Biochemist: The target is the bacterial [Ribosomal protein bS18]-alanine N-acetyltransferase: MKEGDLPYILEIENVSFPNPWHEITFRGEIYNQPISYPFVIIFKPQKKIIGYLVFWQIKERMQINNIAIHPDYRRMGIAEAVLHQVLSEVRMGEIKFVTLEVRPSNIAARTLYNKLGFDVLGIKENYYHDPPEPALVMGKKL

The starting minibinder is: MEGITEEEAERLADERGSVPLAVVEIEVDGEPHYVLLLTVPSSPRQRRRLRRRWRRRWRRLRR

Structural biologist: All structures and effects here are computed rather than measured, with each outcome resting on a model's assessment of the interface.

Biochemist: The first trial is I26->L + L38->M. Binder I26 touches target F43 and I78, while binder L38 pairs backbones with target V40 and touches I42. True or false: predicted binding stays about equal?

Structural biologist: False; it is worse, so the start remains the running best. The model cannot place this variant reliably, leaving the cause unclear.

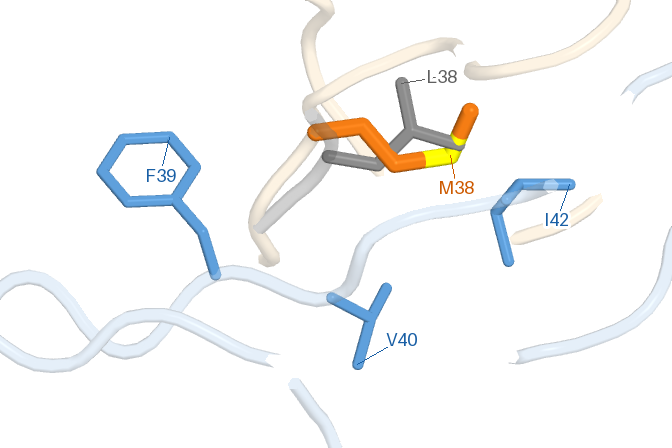
L38->M near target F39, V40 and I42, with the old side chain gray, the new one orange and target residues blue. Only one of the repeated predictions is pictured each time, with dashes for its possible hydrogen bonds; only those that persist from model to model count as bonds in the text.

Biochemist: Consider L37->Y + R57->T. On the binder's second strand, L37 touches target F39 and V82; on its second helix, R57 salt-bridges target E89. Does this raise, lower or preserve predicted binding?

Structural biologist: It lowers it, and both are dropped. No dependable structure emerges, so crowding by tyrosine and a lost salt bridge are only possibilities.

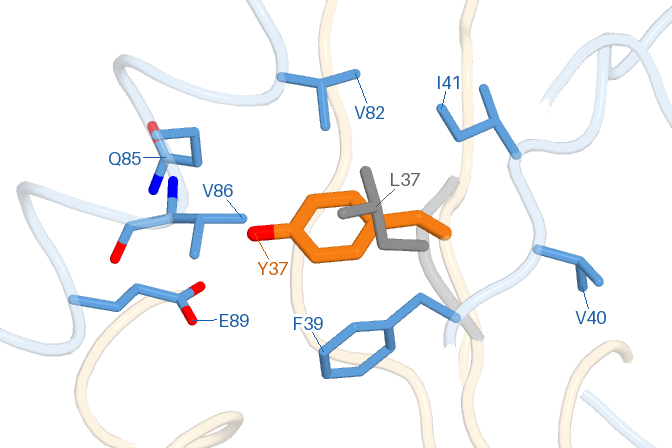
L37->Y near target F39, V82 and V86.

Biochemist: E15, on the binder's first helix, salt-bridges target K47. Does E15->D leave predicted affinity intact?

Structural biologist: Yes, roughly, and the running best stands. The shorter aspartate makes no lasting contact, suggesting that this bridge contributes little.

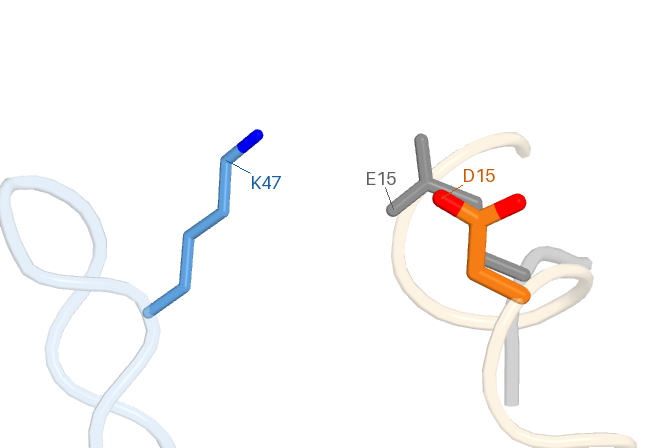
E15->D near target K47.

Biochemist: On that helix, L12 also rests against target K47. Up, down or flat: how does L12->I affect modelled binding?

Structural biologist: Flat, so it is not kept. Isoleucine only grazes target K44 and K47, so close packing here may be dispensable.

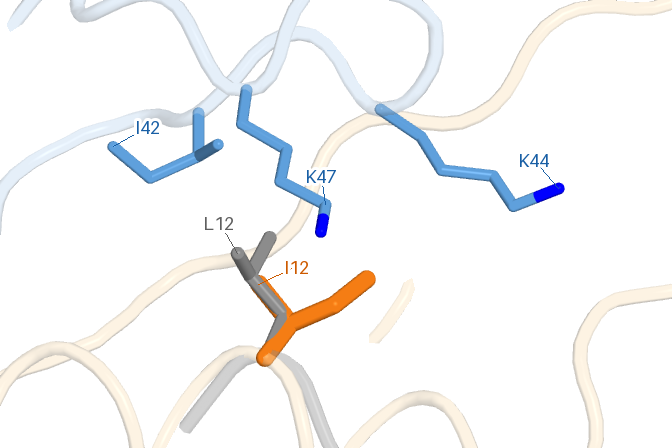
L12->I near target I42, K44 and K47.

Biochemist: Binder T39, on the second strand, hydrogen-bonds to target P38's backbone and touches F39. Binder loop residue S42 has no regular partner. Say whether T39->I + S42->R raises predicted binding.

Structural biologist: It does, greatly, giving a new running best. Isoleucine trades the hydrogen bond for packing against target Y37, P38 and F39. Arginine hydrogen-bonds to the backbone of target E29, I30, Q33 and S36. A nonpolar side chain plausibly suits those rings, and arginine suits exposed carbonyls, but this trial cannot divide the credit.

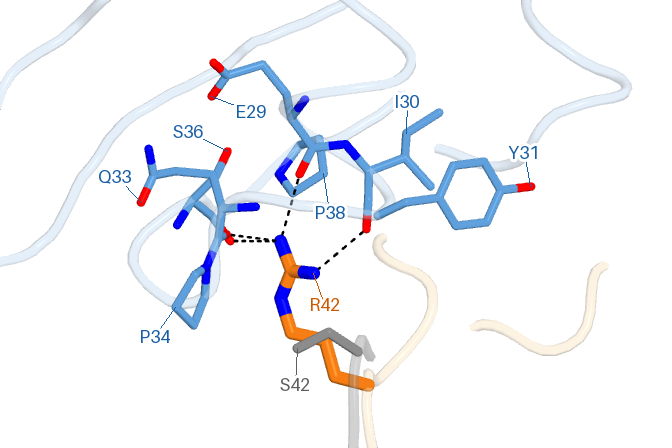
S42->R near target E29, I30, Q33 and S36.

Biochemist: V40->P + R42->S replaces that arginine and a binder loop valine that skims target M1 and K2. True or false: the variant is expected to bind about as well as the running best?

Structural biologist: False; it is predicted to be far worse and is discarded. Its placement is uncertain. Serine probably cannot replace arginine's hydrogen bonds, and proline may distort the loop.

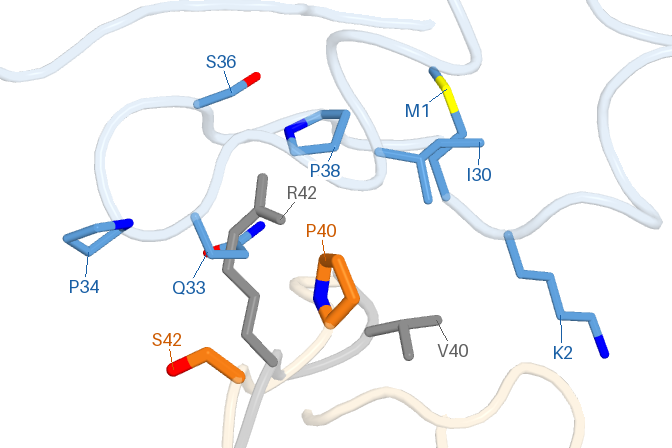
V40->P + R42->S near target M1, K2, Q33 and S36.

Biochemist: Consider R16->D + V35->Y. On the binder's first helix, R16 salt-bridges target D5, touches I42 and sits near K2. On its second strand, V35 touches target I41 and I78. Is predicted binding raised, lowered or preserved?

Structural biologist: Lowered sharply, so neither stays. Aspartate bridges to target K2 instead, and tyrosine meets target F43, I50 and I78. Neighboring binder H33 and Y34 lose contacts, hinting that the bulky ring disturbs the strand, though either mutation could be responsible.

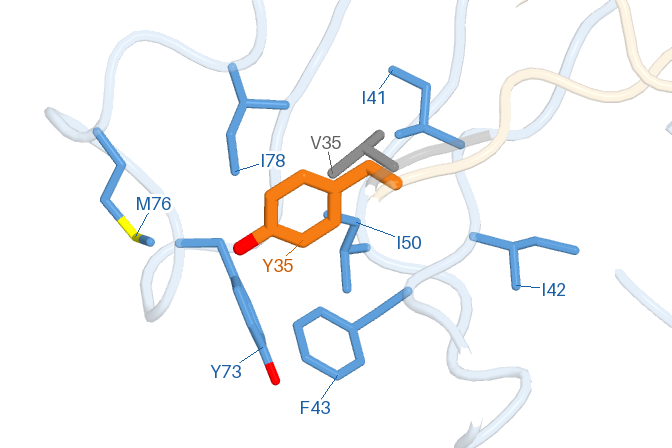
V35->Y near target I41, F43, I50 and I78.

Biochemist: In the binder's first helix, E8 salt-bridges target K44, and L12 touches target K44 and K47. Does E8->K + L12->A leave predicted affinity intact?

Structural biologist: Yes, about intact, and the running best is unchanged. Lysine finds no stable partner and alanine hardly reaches target K44, so these contacts appear secondary.

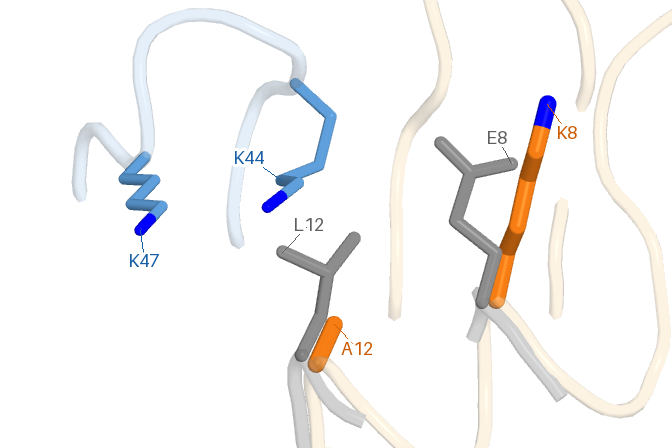
E8->K + L12->A near target K44 and K47.

Biochemist: Binder D14, on the first helix, has no consistent target contact, while binder I39 lies against target Y37, P38 and F39. Up, down or flat for D14->E + I39->T?

Structural biologist: Predicted binding goes down, and both are dropped. Glutamate remains unengaged. Threonine regains its hydrogen bond to target P38 but packs only against F39, suggesting that nonpolar coverage is worth more here.

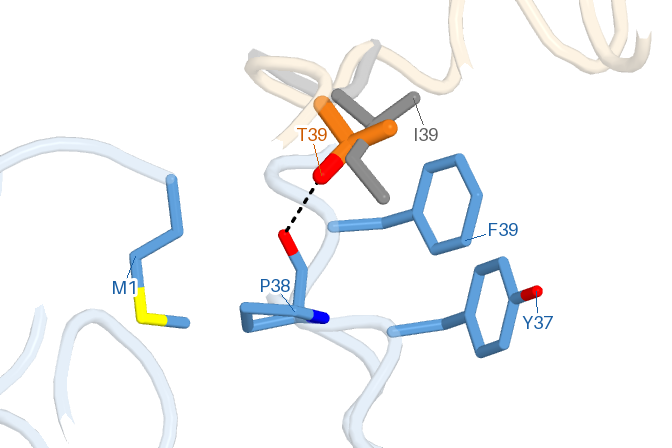
I39->T near target Y37, P38 and F39.

Biochemist: In L12->I + H33->E, the leucine touches target K44 and K47, and the second-strand histidine touches target F43 and P45. True or false: modelled binding is about unchanged?

Structural biologist: False; it improves, and this becomes the running best. Isoleucine retains target K44, and glutamate keeps histidine's partners. The earlier neutral L12->I points toward glutamate, although the background differs and the contacts do not explain the gain.

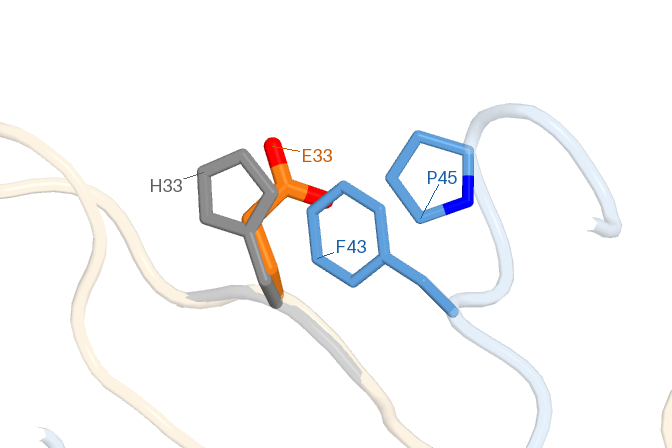
H33->E near target F43 and P45.

Biochemist: Consider L21->W on the binder's first strand, where leucine touches target F39. Does it raise, lower or preserve predicted binding?

Structural biologist: It raises it and is carried forward. Tryptophan keeps target F39 and reaches V86, E89 and V90 on a target helix. Its broad ring probably fills space that leucine leaves open.

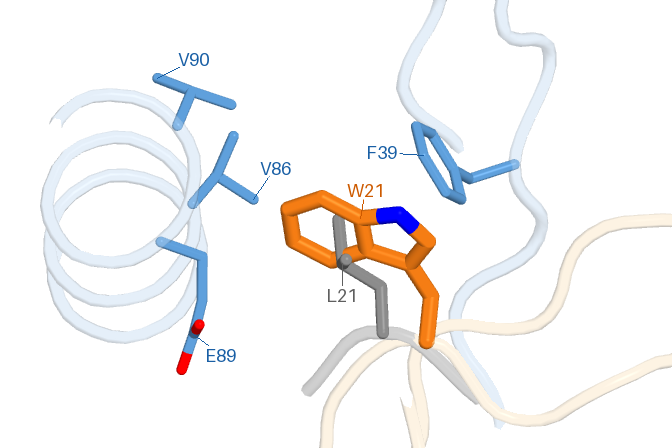
L21->W near target F39, V86, E89 and V90.

Biochemist: W21->L + V24->L removes that ring and enlarges a first-strand valine touching target A81, V82 and Q85. Does predicted affinity stay intact?

Structural biologist: No, it drops steeply, and the running best stands. Binder L21 reaches only target F39, while binder L24 keeps valine's partners. Losing tryptophan likely explains part of the drop, and extra bulk against the helix may add to it.

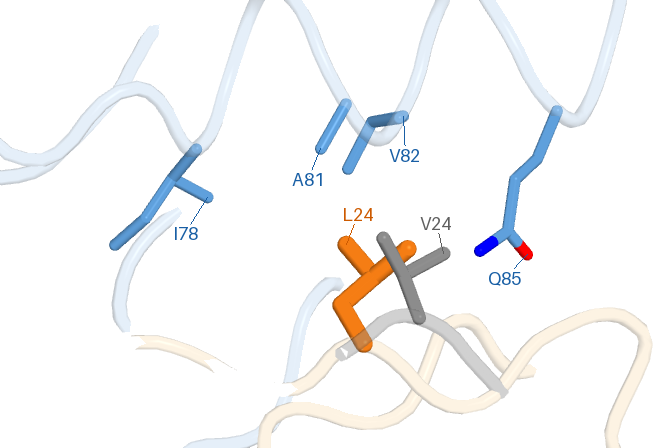
V24->L near target A81, V82 and Q85.

Biochemist: Binder Y34 touches target K44 and pairs with its backbone, and binder R57 rests on target E89. Up, down or flat for Y34->V + R57->F?

Structural biologist: Up, in the prediction, and both join the running best. Valine preserves tyrosine's contacts, and phenylalanine lies across target Q85 and E89. Valine's preference for strands could help, as could the ring's packing; neither is isolated.

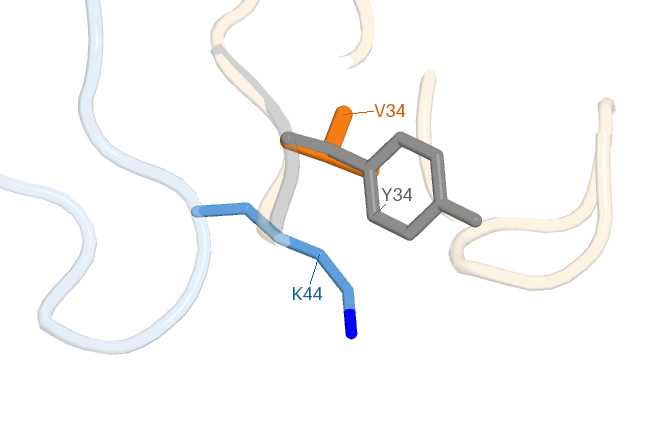
Y34->V near target K44.

Biochemist: Binder loop residue G3 hydrogen-bonds through its backbone to target K44, and binder L38 still pairs with target V40 and touches I42. Say whether G3->A + L38->K raises predicted binding.

Structural biologist: It doesn't; it lowers it greatly, and both are dropped. Without a reliable complex, the reason is conjecture: lysine may put charge on a nonpolar patch, or alanine may restrict the loop.

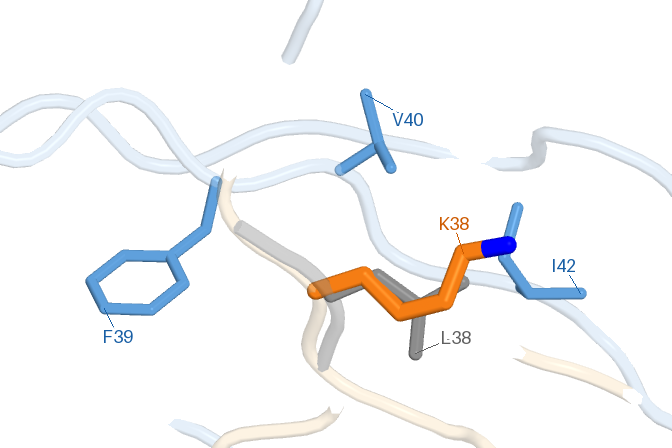
L38->K near target F39, V40 and I42.

Biochemist: Binder I39 now touches target Y37 and F39, and binder F57 covers target Q85 and E89. True or false: I39->T + F57->R roughly matches the running best?

Structural biologist: False; predicted binding is far worse, so neither is kept. Threonine retains only target F39, and arginine salt-bridges target E89 but leaves Q85. The bridge apparently cannot offset the combined loss of packing.

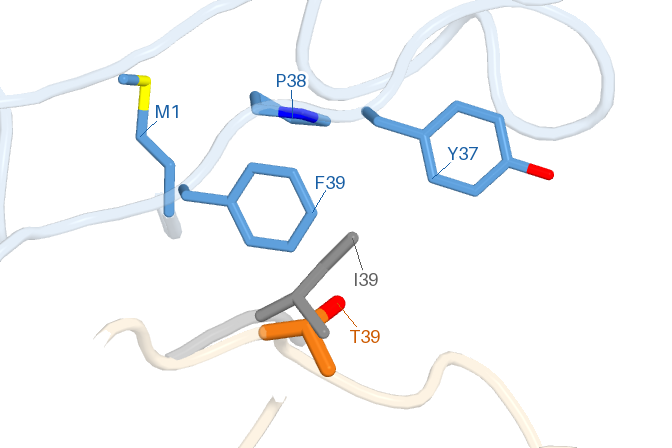
I39->T near target Y37, P38 and F39.

Biochemist: Consider R16->E, where the arginine salt-bridges target D5 and touches target I42 and I49. Does it raise, lower or preserve predicted binding?

Structural biologist: It roughly preserves it, and arginine stays. Glutamate bridges to target K2 but sits near the negative D5. With both charges nearby, this spot seems to tolerate either sign.

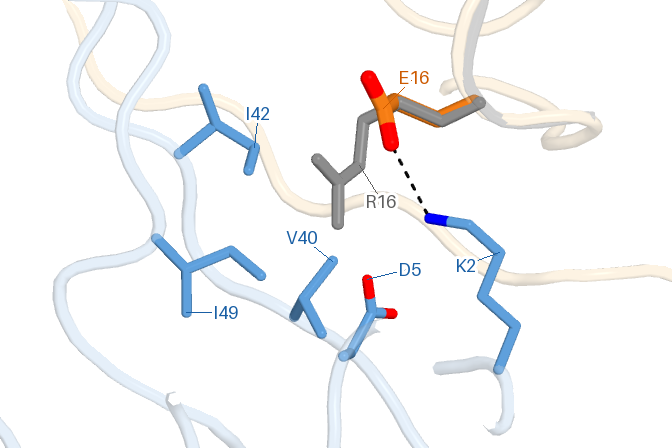
R16->E near target K2, D5, I42 and I49.

Biochemist: Which design is best overall?

Structural biologist: The one carrying L12->I + L21->W + H33->E + Y34->V + T39->I + S42->R + R57->F. It has a confidently modelled interface and is predicted to bind far better than the start: MEGITEEEAERIADERGSVPWAVVEIEVDGEPEVVLLLIVPRSPRQRRRLRRRWRRFWRRLRR

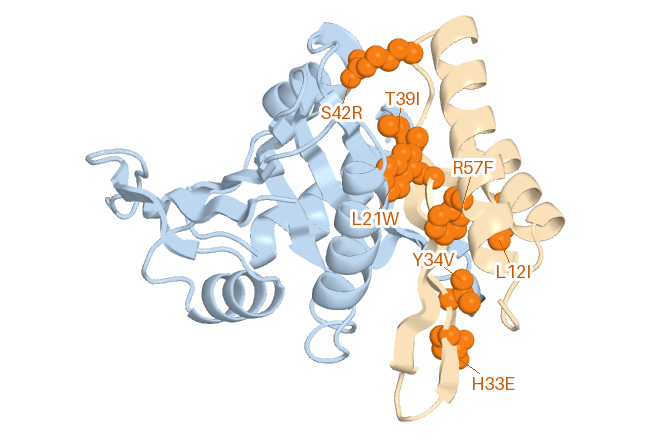
The final complex, with the target pale blue, the binder pale orange and side chains that differ from the start as orange spheres.

Biochemist: What does this target want from a binder?

Structural biologist: The predictions favor a strand whose positions 34, 36 and 38 pair with the backbone of target K44, I42 and V40, surrounded by nonpolar packing. They favor a large aromatic at binder position 21, isoleucine at 39 against target Y37 and F39, and arginine at binder position 42 to reach target carbonyls. Binder E33, V34 and F57 also accompany gains, although only the tryptophan's benefit is shown alone.

Side chains on the binder's first helix seem more forgiving. The predictions argue against threonine at binder position 39 and serine at 42, and, more tentatively, against leucine at 24 or 26, tyrosine at 35 or 37, replacing leucine at 38, and proline at 40, all judged from paired mutations.